Mutating a minibinder against a VapC family toxin

The target was a type II toxin-antitoxin system VapC family toxin from Promicromonosporaceae.

Target sequence: MRAVYLDTSAALKQVRREEFTDELVSYLVGCAGEEIAITSSTLLDVELARFAVREGLDHEGRIAPVLAPVARRQLSRRVVKDASEIAVHIRSLDAIHIATAAALGDDLVAVVTYDKQMVRAAEHLGVPVVSPGEPQ

Starting binder sequence: SKLELKKEFYLKLDELYKKVKDKDFVLYATYRAVNGSSDSSYFDFDNPDDGRITLIAYDEDGNELARQEVYLKRR

The two are predicted to dock like this:
């Protein structure tokens, strides 16, 4: 089944309306209409929970709605190994996101991110990447 | 189906964004099961009870700008 992979930056754009949030939501509507799964990692659950603590947000009302429709993949031993072997310098959590997305193989439509380091790493690794609303 | 429910969720989210023109807001959601007596934000799109998700846009002062409802129906 074809899928897009959301990283933390894309998920966070849905917590509050900010630049490109509307374009992101329209992109996700299009994915759902084409039966493209919207996925991430269980790391996303942790990262959004830590964001809520940092910002003093109600997790149940503000975070859970963003997480609930996203299919989160478990952290596998293969993903941990693949993430540890990524040759470009990136943060550990970003390596896990990229490795989890890459594990989808030919089913991966794109990584959806607004993190510039993630975009550069994905491009270097030949992983398809989009940032809906951003100029090329 | 689960895909149809997630599609409806994103469609209603998109409609919420379109109702609120050119204003910042925060997204808030609650869930109420058909047989439930109180709101909760806990729900599972993979195995939901029948009920309703209410999506609400609030401004920085806590005023409601718009809302949308997503109806959940067990298959």
């Amino acid at each position: 089944m074809r899928a897009v992979y959301l990283d933390t930056s894309a998920a966070l754009k849905q917590v509050r309306r900010e630049e490109f949030t509307d374009e992101l939501v329209s992109y996700l509507v299009g994915c759902a209409g084409e039966e493209i799964a919207i996925t991430s990692s269980t790391l996303l659950d942790v990262e959004l929970a830590r964001f809520a603590v940092r910002e003093g947000l109600d997790h149940e009302g503000r975070i859970a709605p963003v997480l609930a429709p996203v299919a989160r993949r478990q952290l596998s031993r293969r993903v941990v190994k693949d993430a540890s072997e990524i040759a470009v310098h990136i943060r550990s959590l970003d390596a896990i996101h990229i490795a989890t997305a890459a594990a989808l193989g030919d089913d991966l439509v794109a990584v959806v991110t607004y993190d510039k380091q993630m975009v550069r790493a994905a491009e270097h690794l030949g992983v398809p990447v989009v940032s809906p609303g951003e100029p090329q | 189906s689960k895909l149809e429910l997630k599609k409806e969720f994103y469609l209603k989210l998109d409609e919420l964004y379109k109702k609120v023109k050119d204003k910042d807001f925060v997204l808030y959601a609650t869930y109420r099961a058909v047989n439930g007596s109180s709101d909760s934000s806990y729900f599972d799109f993979d195995n939901p009870d029948d009920g309703r998700i209410t999506l609400i846009a609030y401004d920085e002062d806590g005023n409601e700008l718009a809302r949308q409802e997503v109806y959940l129906k067990r298959r």

All structures and effects on binding described here were computed, not measured, and reflect how a prediction model judged the interface.

1. Changing the binder's phenylalanine 9 to histidine, valine 26 to alanine and phenylalanine 43 to threonine gave a far poorer predicted binder. The original side chains had rested against target Pro69, Arg16 and Arg62, and Ala68, respectively. The mutant had no reliable pose, possibly because three nonpolar contacts were weakened at once.

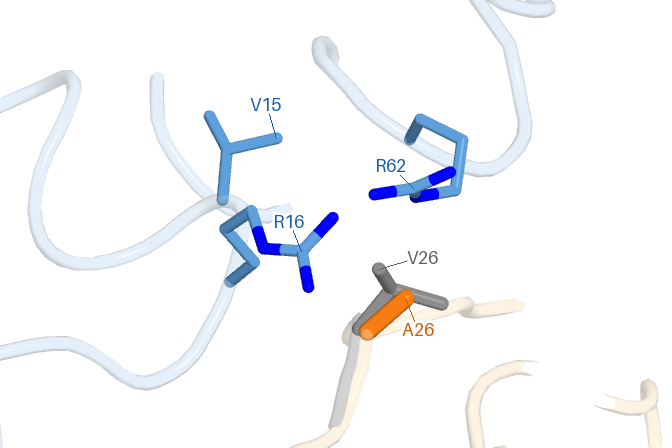
Binder valine 26 to alanine near target Val15, Arg16 and Arg62, with the old side chain gray, the new one orange and target residues blue. Only one of the repeated predictions is pictured each time, with dashes for its possible hydrogen bonds; the text follows the consensus of the predictions, so the two can differ.

2. With phenylalanine 9 to glutamate and alanine 29 to glutamine, the modelled interface deteriorated sharply. Ala29, on the binder's first strand, had shared a backbone hydrogen bond with target Gly61 and touched target Pro65. No dependable pose emerged. Glutamine may have been too large there, and glutamate a poor partner for target Pro69.

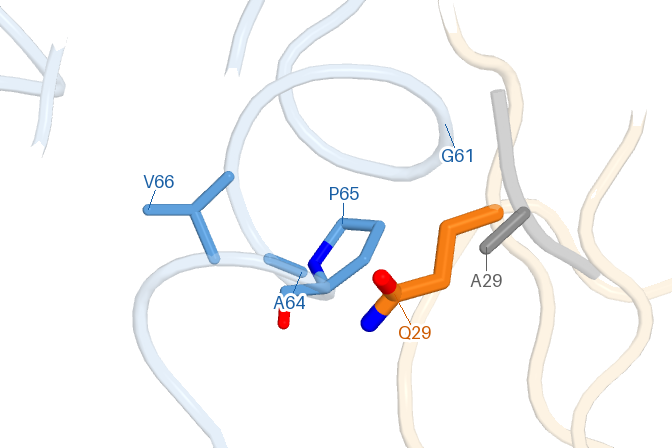
Alanine 29 to glutamine, overlaid on the earlier pose, near target Gly61, Ala64 and Pro65.

3. Aspartate 14 to lysine plus valine 20 to tryptophan was greatly inferior by the score. In the binder's first helix, Asp14 had hydrogen-bonded to target Ser26 and lain against target Val25 and Val29, while Val20 made a backbone-mediated bond with target Arg17. The model could not place the mutant confidently, leaving the charge reversal and the added bulk both suspect.

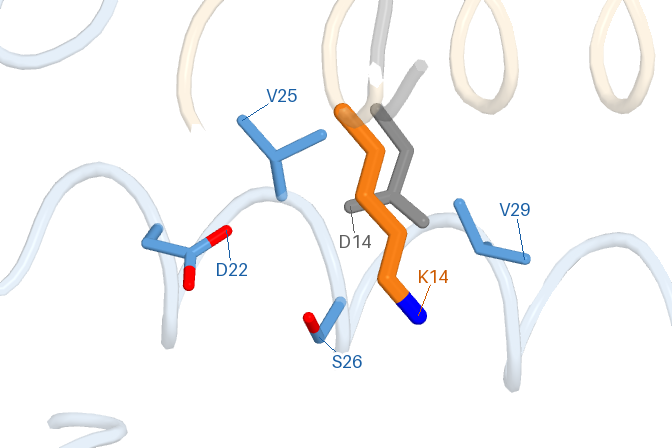
Aspartate 14 to lysine near target Val25, Ser26 and Val29.

4. Phenylalanine 9 to glutamate, lysine 21 to glutamate and aspartate 22 to glutamate together made a much poorer predicted binder, without a trustworthy pose. The two loop residues had only grazed target Arg17, so suspicion fell more on replacing the ring beside target Pro69 with a charge.

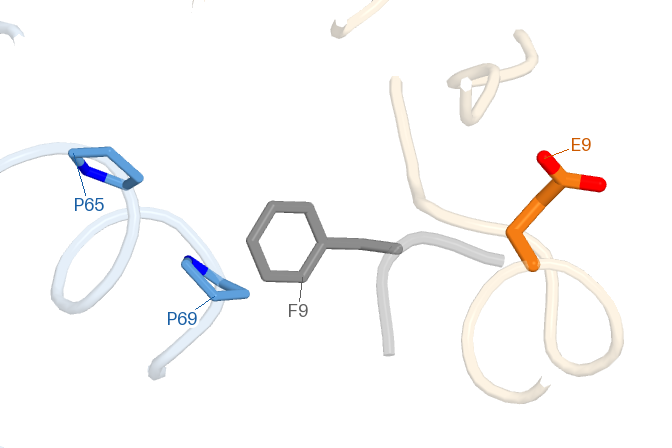
Phenylalanine 9 to glutamate, overlaid on the earlier pose, near target Pro65 and Pro69.

5. After phenylalanine 9 to tyrosine and tyrosine 28 to lysine, the modelled interface deteriorated greatly. Binder Tyr9 kept target Pro69 and added a hydrogen bond to the backbone of target Pro65. However, Lys28 touched only target Gly61, whereas the ring had also covered target Arg62, and binder Tyr17 lost target Arg17. Putting a positive charge beside an arginine was the likelier liability.

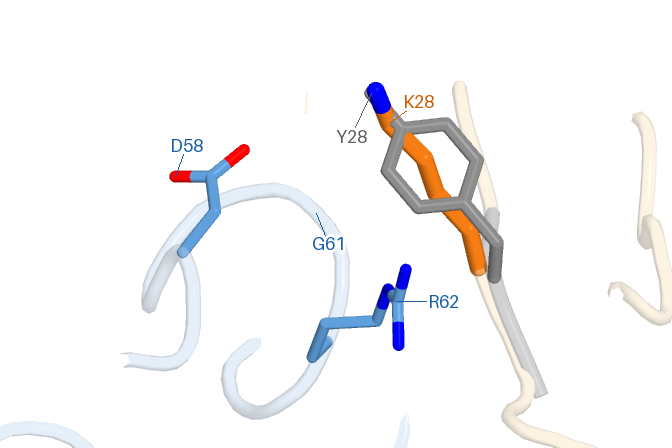
Tyrosine 28 to lysine near target Asp58, Gly61 and Arg62.

6. The mutant carrying lysine 23 to glutamate and phenylalanine 25 to histidine was far inferior by the score. Both loop positions had made backbone-mediated bonds with target Arg17, and Phe25 had also lain against it. The new pose was uncertain, but a smaller, more polar ring may have supported this loop less well.

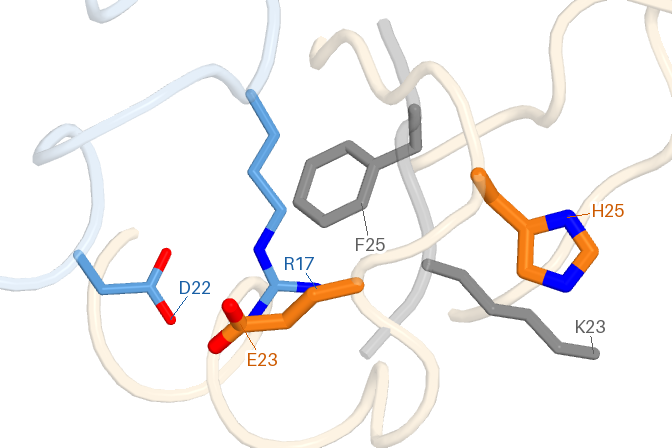
Phenylalanine 25 to histidine and lysine 23 to glutamate, overlaid on the earlier pose, near target Arg17 and Asp22.

7. Lysine 6 to isoleucine, lysine 7 to leucine and phenylalanine 25 to tryptophan improved the modelled interface, and this mutant replaced the starting design as the current lead. Ile6 and Leu7 kept the lysines' contacts with target Pro69, Ala32 and Gly33. Trp25 retained the backbone bond with target Arg17 and spread onto target Gln14, Arg16 and Thr21. Binder Asp24 gained a salt bridge to that Arg17, while binder Tyr17 left it to bond with the target's Gln14 backbone. The broader ring plausibly helped, though no mutation was tested alone.

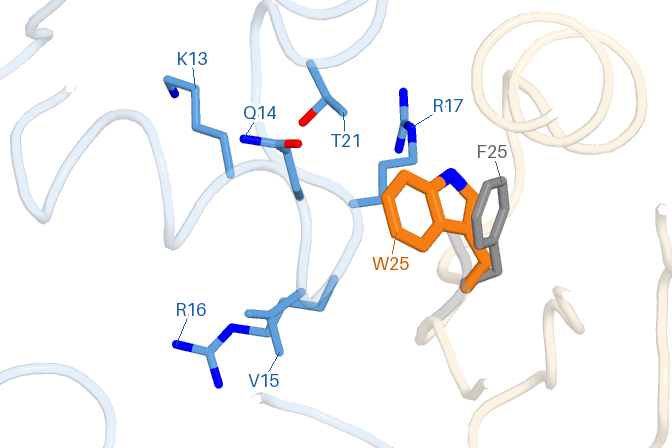
Phenylalanine 25 to tryptophan near target Gln14, Arg16, Arg17 and Thr21.

8. Isoleucine 6 to asparagine with tyrosine 17 to glutamate yielded a poorer predicted binder than the current lead. Asn6 stayed on target Pro69 and bonded to its backbone. Glu17 kept target Val25 but lost target Gln14 and Thr21, and it sat near target Asp22, where like charges probably repelled. Binder Asp24 also lost its salt bridge.

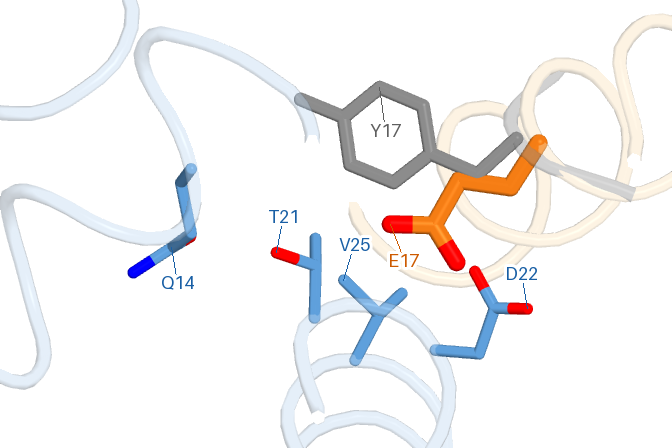
Tyrosine 17 to glutamate near target Gln14, Thr21, Asp22 and Val25.

9. Leucine 13 to tyrosine, lysine 23 to leucine and phenylalanine 45 to isoleucine caused a steep deterioration of the modelled interface. Binder residue 13 switched from target Val25 to Pro65, suggesting that the ring did not fit leucine's place. Ile45 held target Ala68 but lost Pro69, and loop residue 23 still only brushed target Arg17.

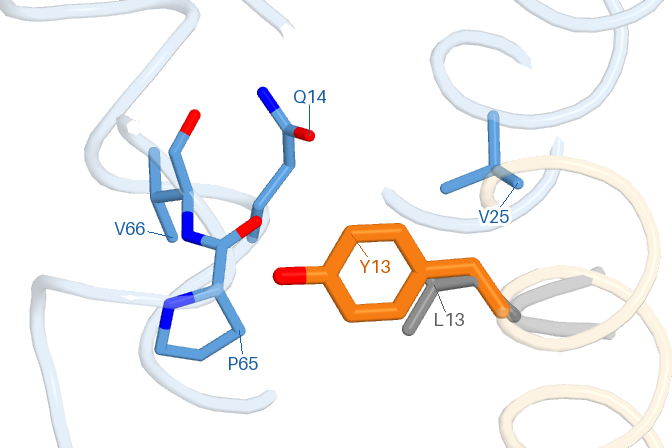
Leucine 13 to tyrosine near target Val25, Pro65 and Val66.

10. Combining leucine 13 to asparagine with alanine 29 to methionine was much inferior by the score, and no convincing pose was found. Asparagine removed a hydrophobic partner for target Val25. Methionine, like glutamine earlier, may have crowded the binder strand's close approach to target Gly61 and Pro65.

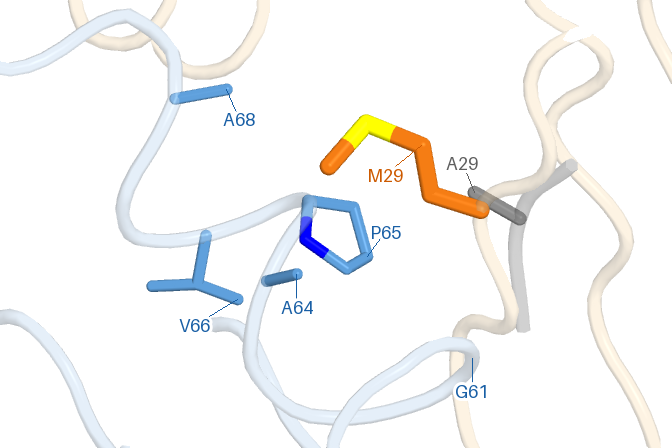
Alanine 29 to methionine, overlaid on the earlier pose, near target Gly61, Ala64 and Pro65.

11. Leucine 3 to methionine and tyrosine 17 to phenylalanine produced a better predicted binder, which became the current lead. Met3, at the start of the binder's helix, added target Ala32 to its contacts with target Met1 and Glu35. Phe17 gave up the hydrogen bond to target Gln14 but stayed on target Thr21 and Val25. Nonpolar packing apparently mattered more here than the hydroxyl, although either mutation could have supplied the gain.

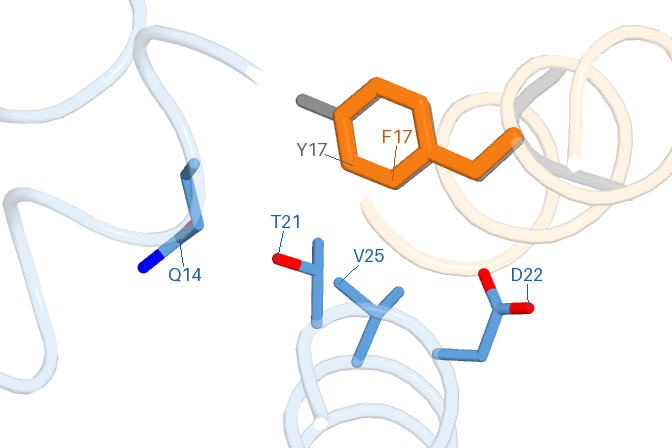
Tyrosine 17 to phenylalanine near target Gln14, Thr21 and Val25.

12. With isoleucine 6 to phenylalanine, phenylalanine 9 to lysine and serine 41 to asparagine, the modelled interface deteriorated severely. Binder Ile6 and Phe9 had both met target Pro69, and loop residue Ser41 had hydrogen-bonded to target Glu60. Without a credible pose the cause was unclear, though position 9 had again lost its ring.

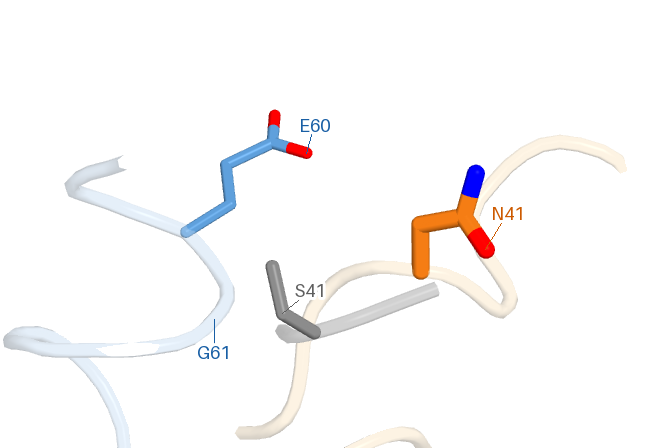
Serine 41 to asparagine, overlaid on the earlier pose, near target Glu60 and Gly61.

13. Leucine 7 to asparagine and phenylalanine 17 to leucine left the score about level, so the current lead stayed. Asn7 lost target Val29 but kept target Ala32 and bonded to the target's Gly33 backbone. Leu17 let go of target Thr21 while holding Val25, suggesting that a smaller hydrophobic residue could serve.

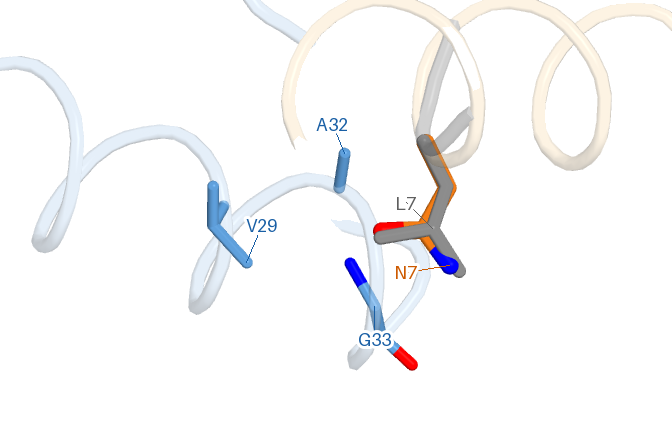
Leucine 7 to asparagine near target Val29, Ala32 and Gly33.

14. Tryptophan 25 to aspartate with leucine 27 to lysine made a far poorer predicted binder. Asp25 had no stable contact in place of the tryptophan's broad footprint, and Lys27 lost the backbone-mediated bonds with target Val15 and Arg62. The pose shifted, and binder Val26 and Tyr28 also left that arginine. Two charges in place of hydrophobic residues probably unseated the loop and strand.

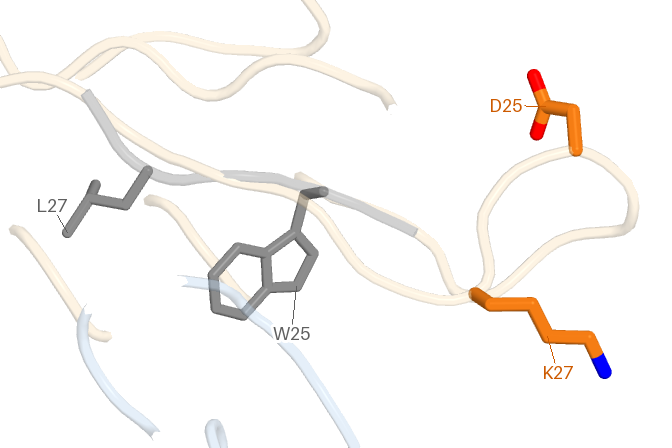
Tryptophan 25 to aspartate and leucine 27 to lysine, with the old binder overlaid on the new pose and no target residue near enough to draw.

15. Leucine 11 to alanine and phenylalanine 45 to histidine left the modelled interface about as good as the current lead's, and were not kept. Ala11 scarcely reached target Val29, and His45 no longer held target Ala68 or Pro69. Binder Tyr42 and Phe43 picked up those two residues, perhaps compensating.

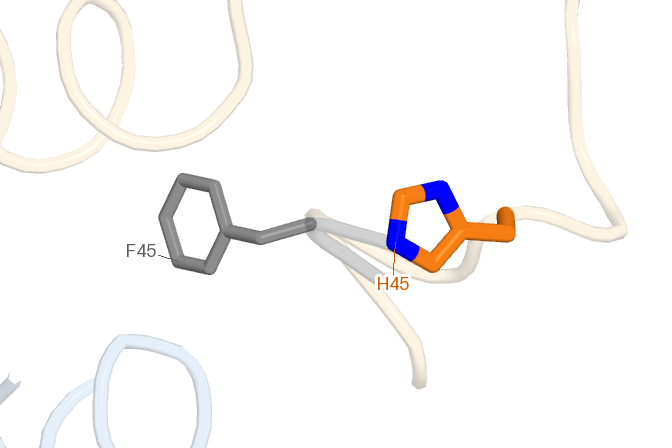
Phenylalanine 45 to histidine, with the old binder overlaid on the new pose and no target residue within drawing range.

16. Leucine 27 to glutamine, phenylalanine 43 to tyrosine and phenylalanine 45 to tryptophan proved inferior by the score. Trp45 kept target Ala68 and Pro69, while Tyr43 only skimmed the former. Gln27 bonded to target Arg62 but lost the backbone pairing with target Val15, and binder Trp25 lost its own with target Arg17. A polar residue at 27 may again have loosened this stretch.

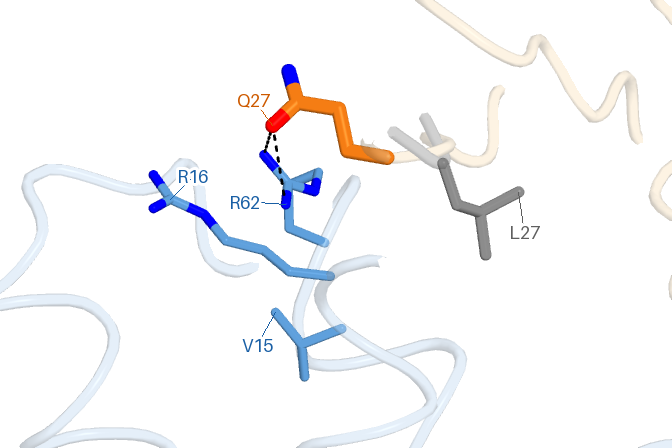
Leucine 27 to glutamine near target Val15, Arg16 and Arg62, with the old binder overlaid on the new pose.

17. Leucine 7 to alanine plus aspartate 24 to glutamine was neither a better nor a poorer predicted binder, and the current lead remained. Ala7 touched only target Ala32, giving up Val29 and Gly33, while Gln24 turned a marginal contact with target Arg17 into a bond to its backbone. Position 7 again seemed tolerant.

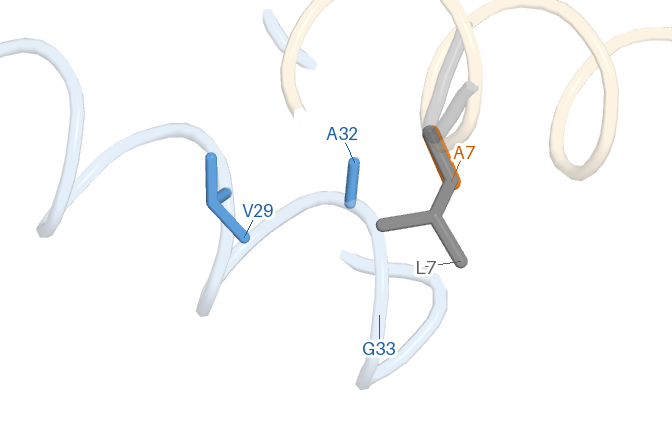
Leucine 7 to alanine near target Val29, Ala32 and Gly33.

18. Isoleucine 6 to valine and aspartate 14 to serine scored much like the current lead and were not carried forward. The shorter side chains made only glancing contact with target Pro69 and Val25, respectively, so close packing from these two helix positions appeared dispensable.

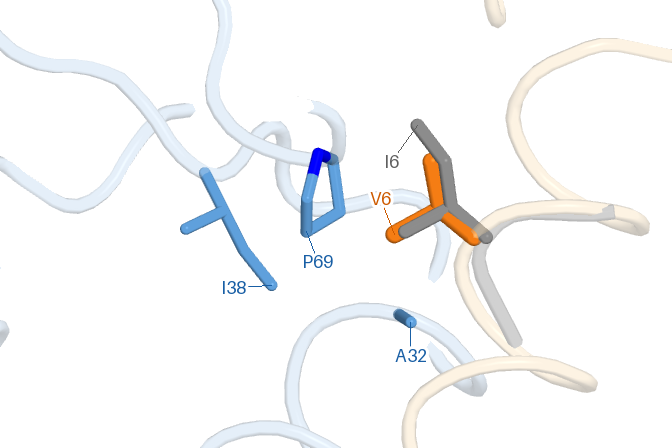
Isoleucine 6 to valine near target Ala32, Ile38 and Pro69.

19. With phenylalanine 9 to tyrosine and alanine 29 to glycine, the modelled interface improved, and the mutant became the current lead. Tyr9 stayed on target Pro69 and bonded to the target's Pro65 backbone. Gly29 kept its backbone bond with target Gly61 but no longer touched Pro65, while binder Tyr42 settled onto target Ala64, Pro65 and Ala68. Removing the methyl group may have made room, though neither mutation was isolated. Tyr9's success in this company also pointed to Lys28 as the problem in mutant 5.

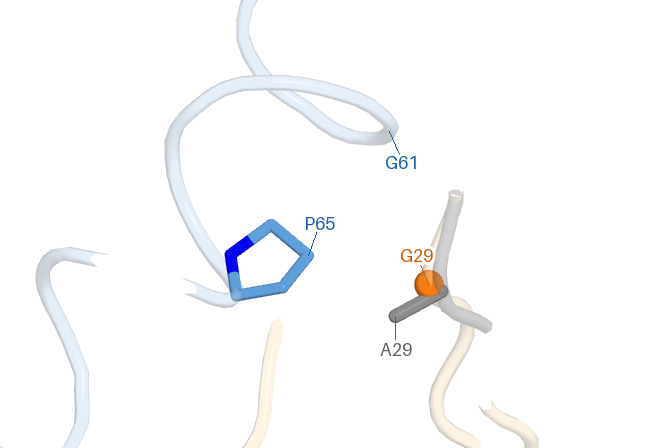
Alanine 29 to glycine near target Gly61 and Pro65.

The best design overall was mutant 19, a far better predicted binder than the start, with a confidently modelled interface. It carried Met3, Ile6, Leu7, Tyr9, Phe17, Trp25 and Gly29.

Final binder sequence: SKMELILEYYLKLDELFKKVKDKDWVLYGTYRAVNGSSDSSYFDFDNPDDGRITLIAYDEDGNELARQEVYLKRR

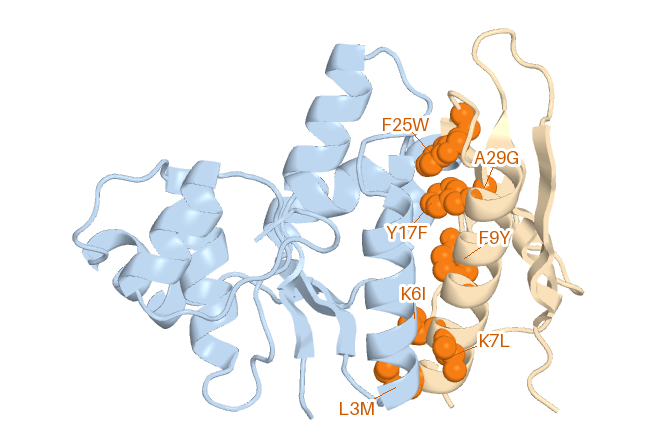
The final complex, with the target pale blue, the binder pale orange and side chains that differ from the start shown as orange spheres.

For this target, the predictions favored a largely hydrophobic binder helix: tyrosine or phenylalanine at 9 against target Pro69, leucine at 13 and a nonpolar residue at 17 against target Val25, and the never-mutated Tyr10 across target Leu28, Val29 and Ile38. In the following loop and strand, they favored tryptophan at 25 beside target Arg17, leucine at 27 with its backbone paired to target Val15, tyrosine at 28 over target Arg62, and glycine or alanine at 29 against target Gly61. Binder positions 7 and 11 tolerated smaller residues. Since mutations always came in groups, the cautions were also inferences: avoid charges at binder positions 9, 25, 27 and 28, an acid at 17 near target Asp22, and long side chains at 29.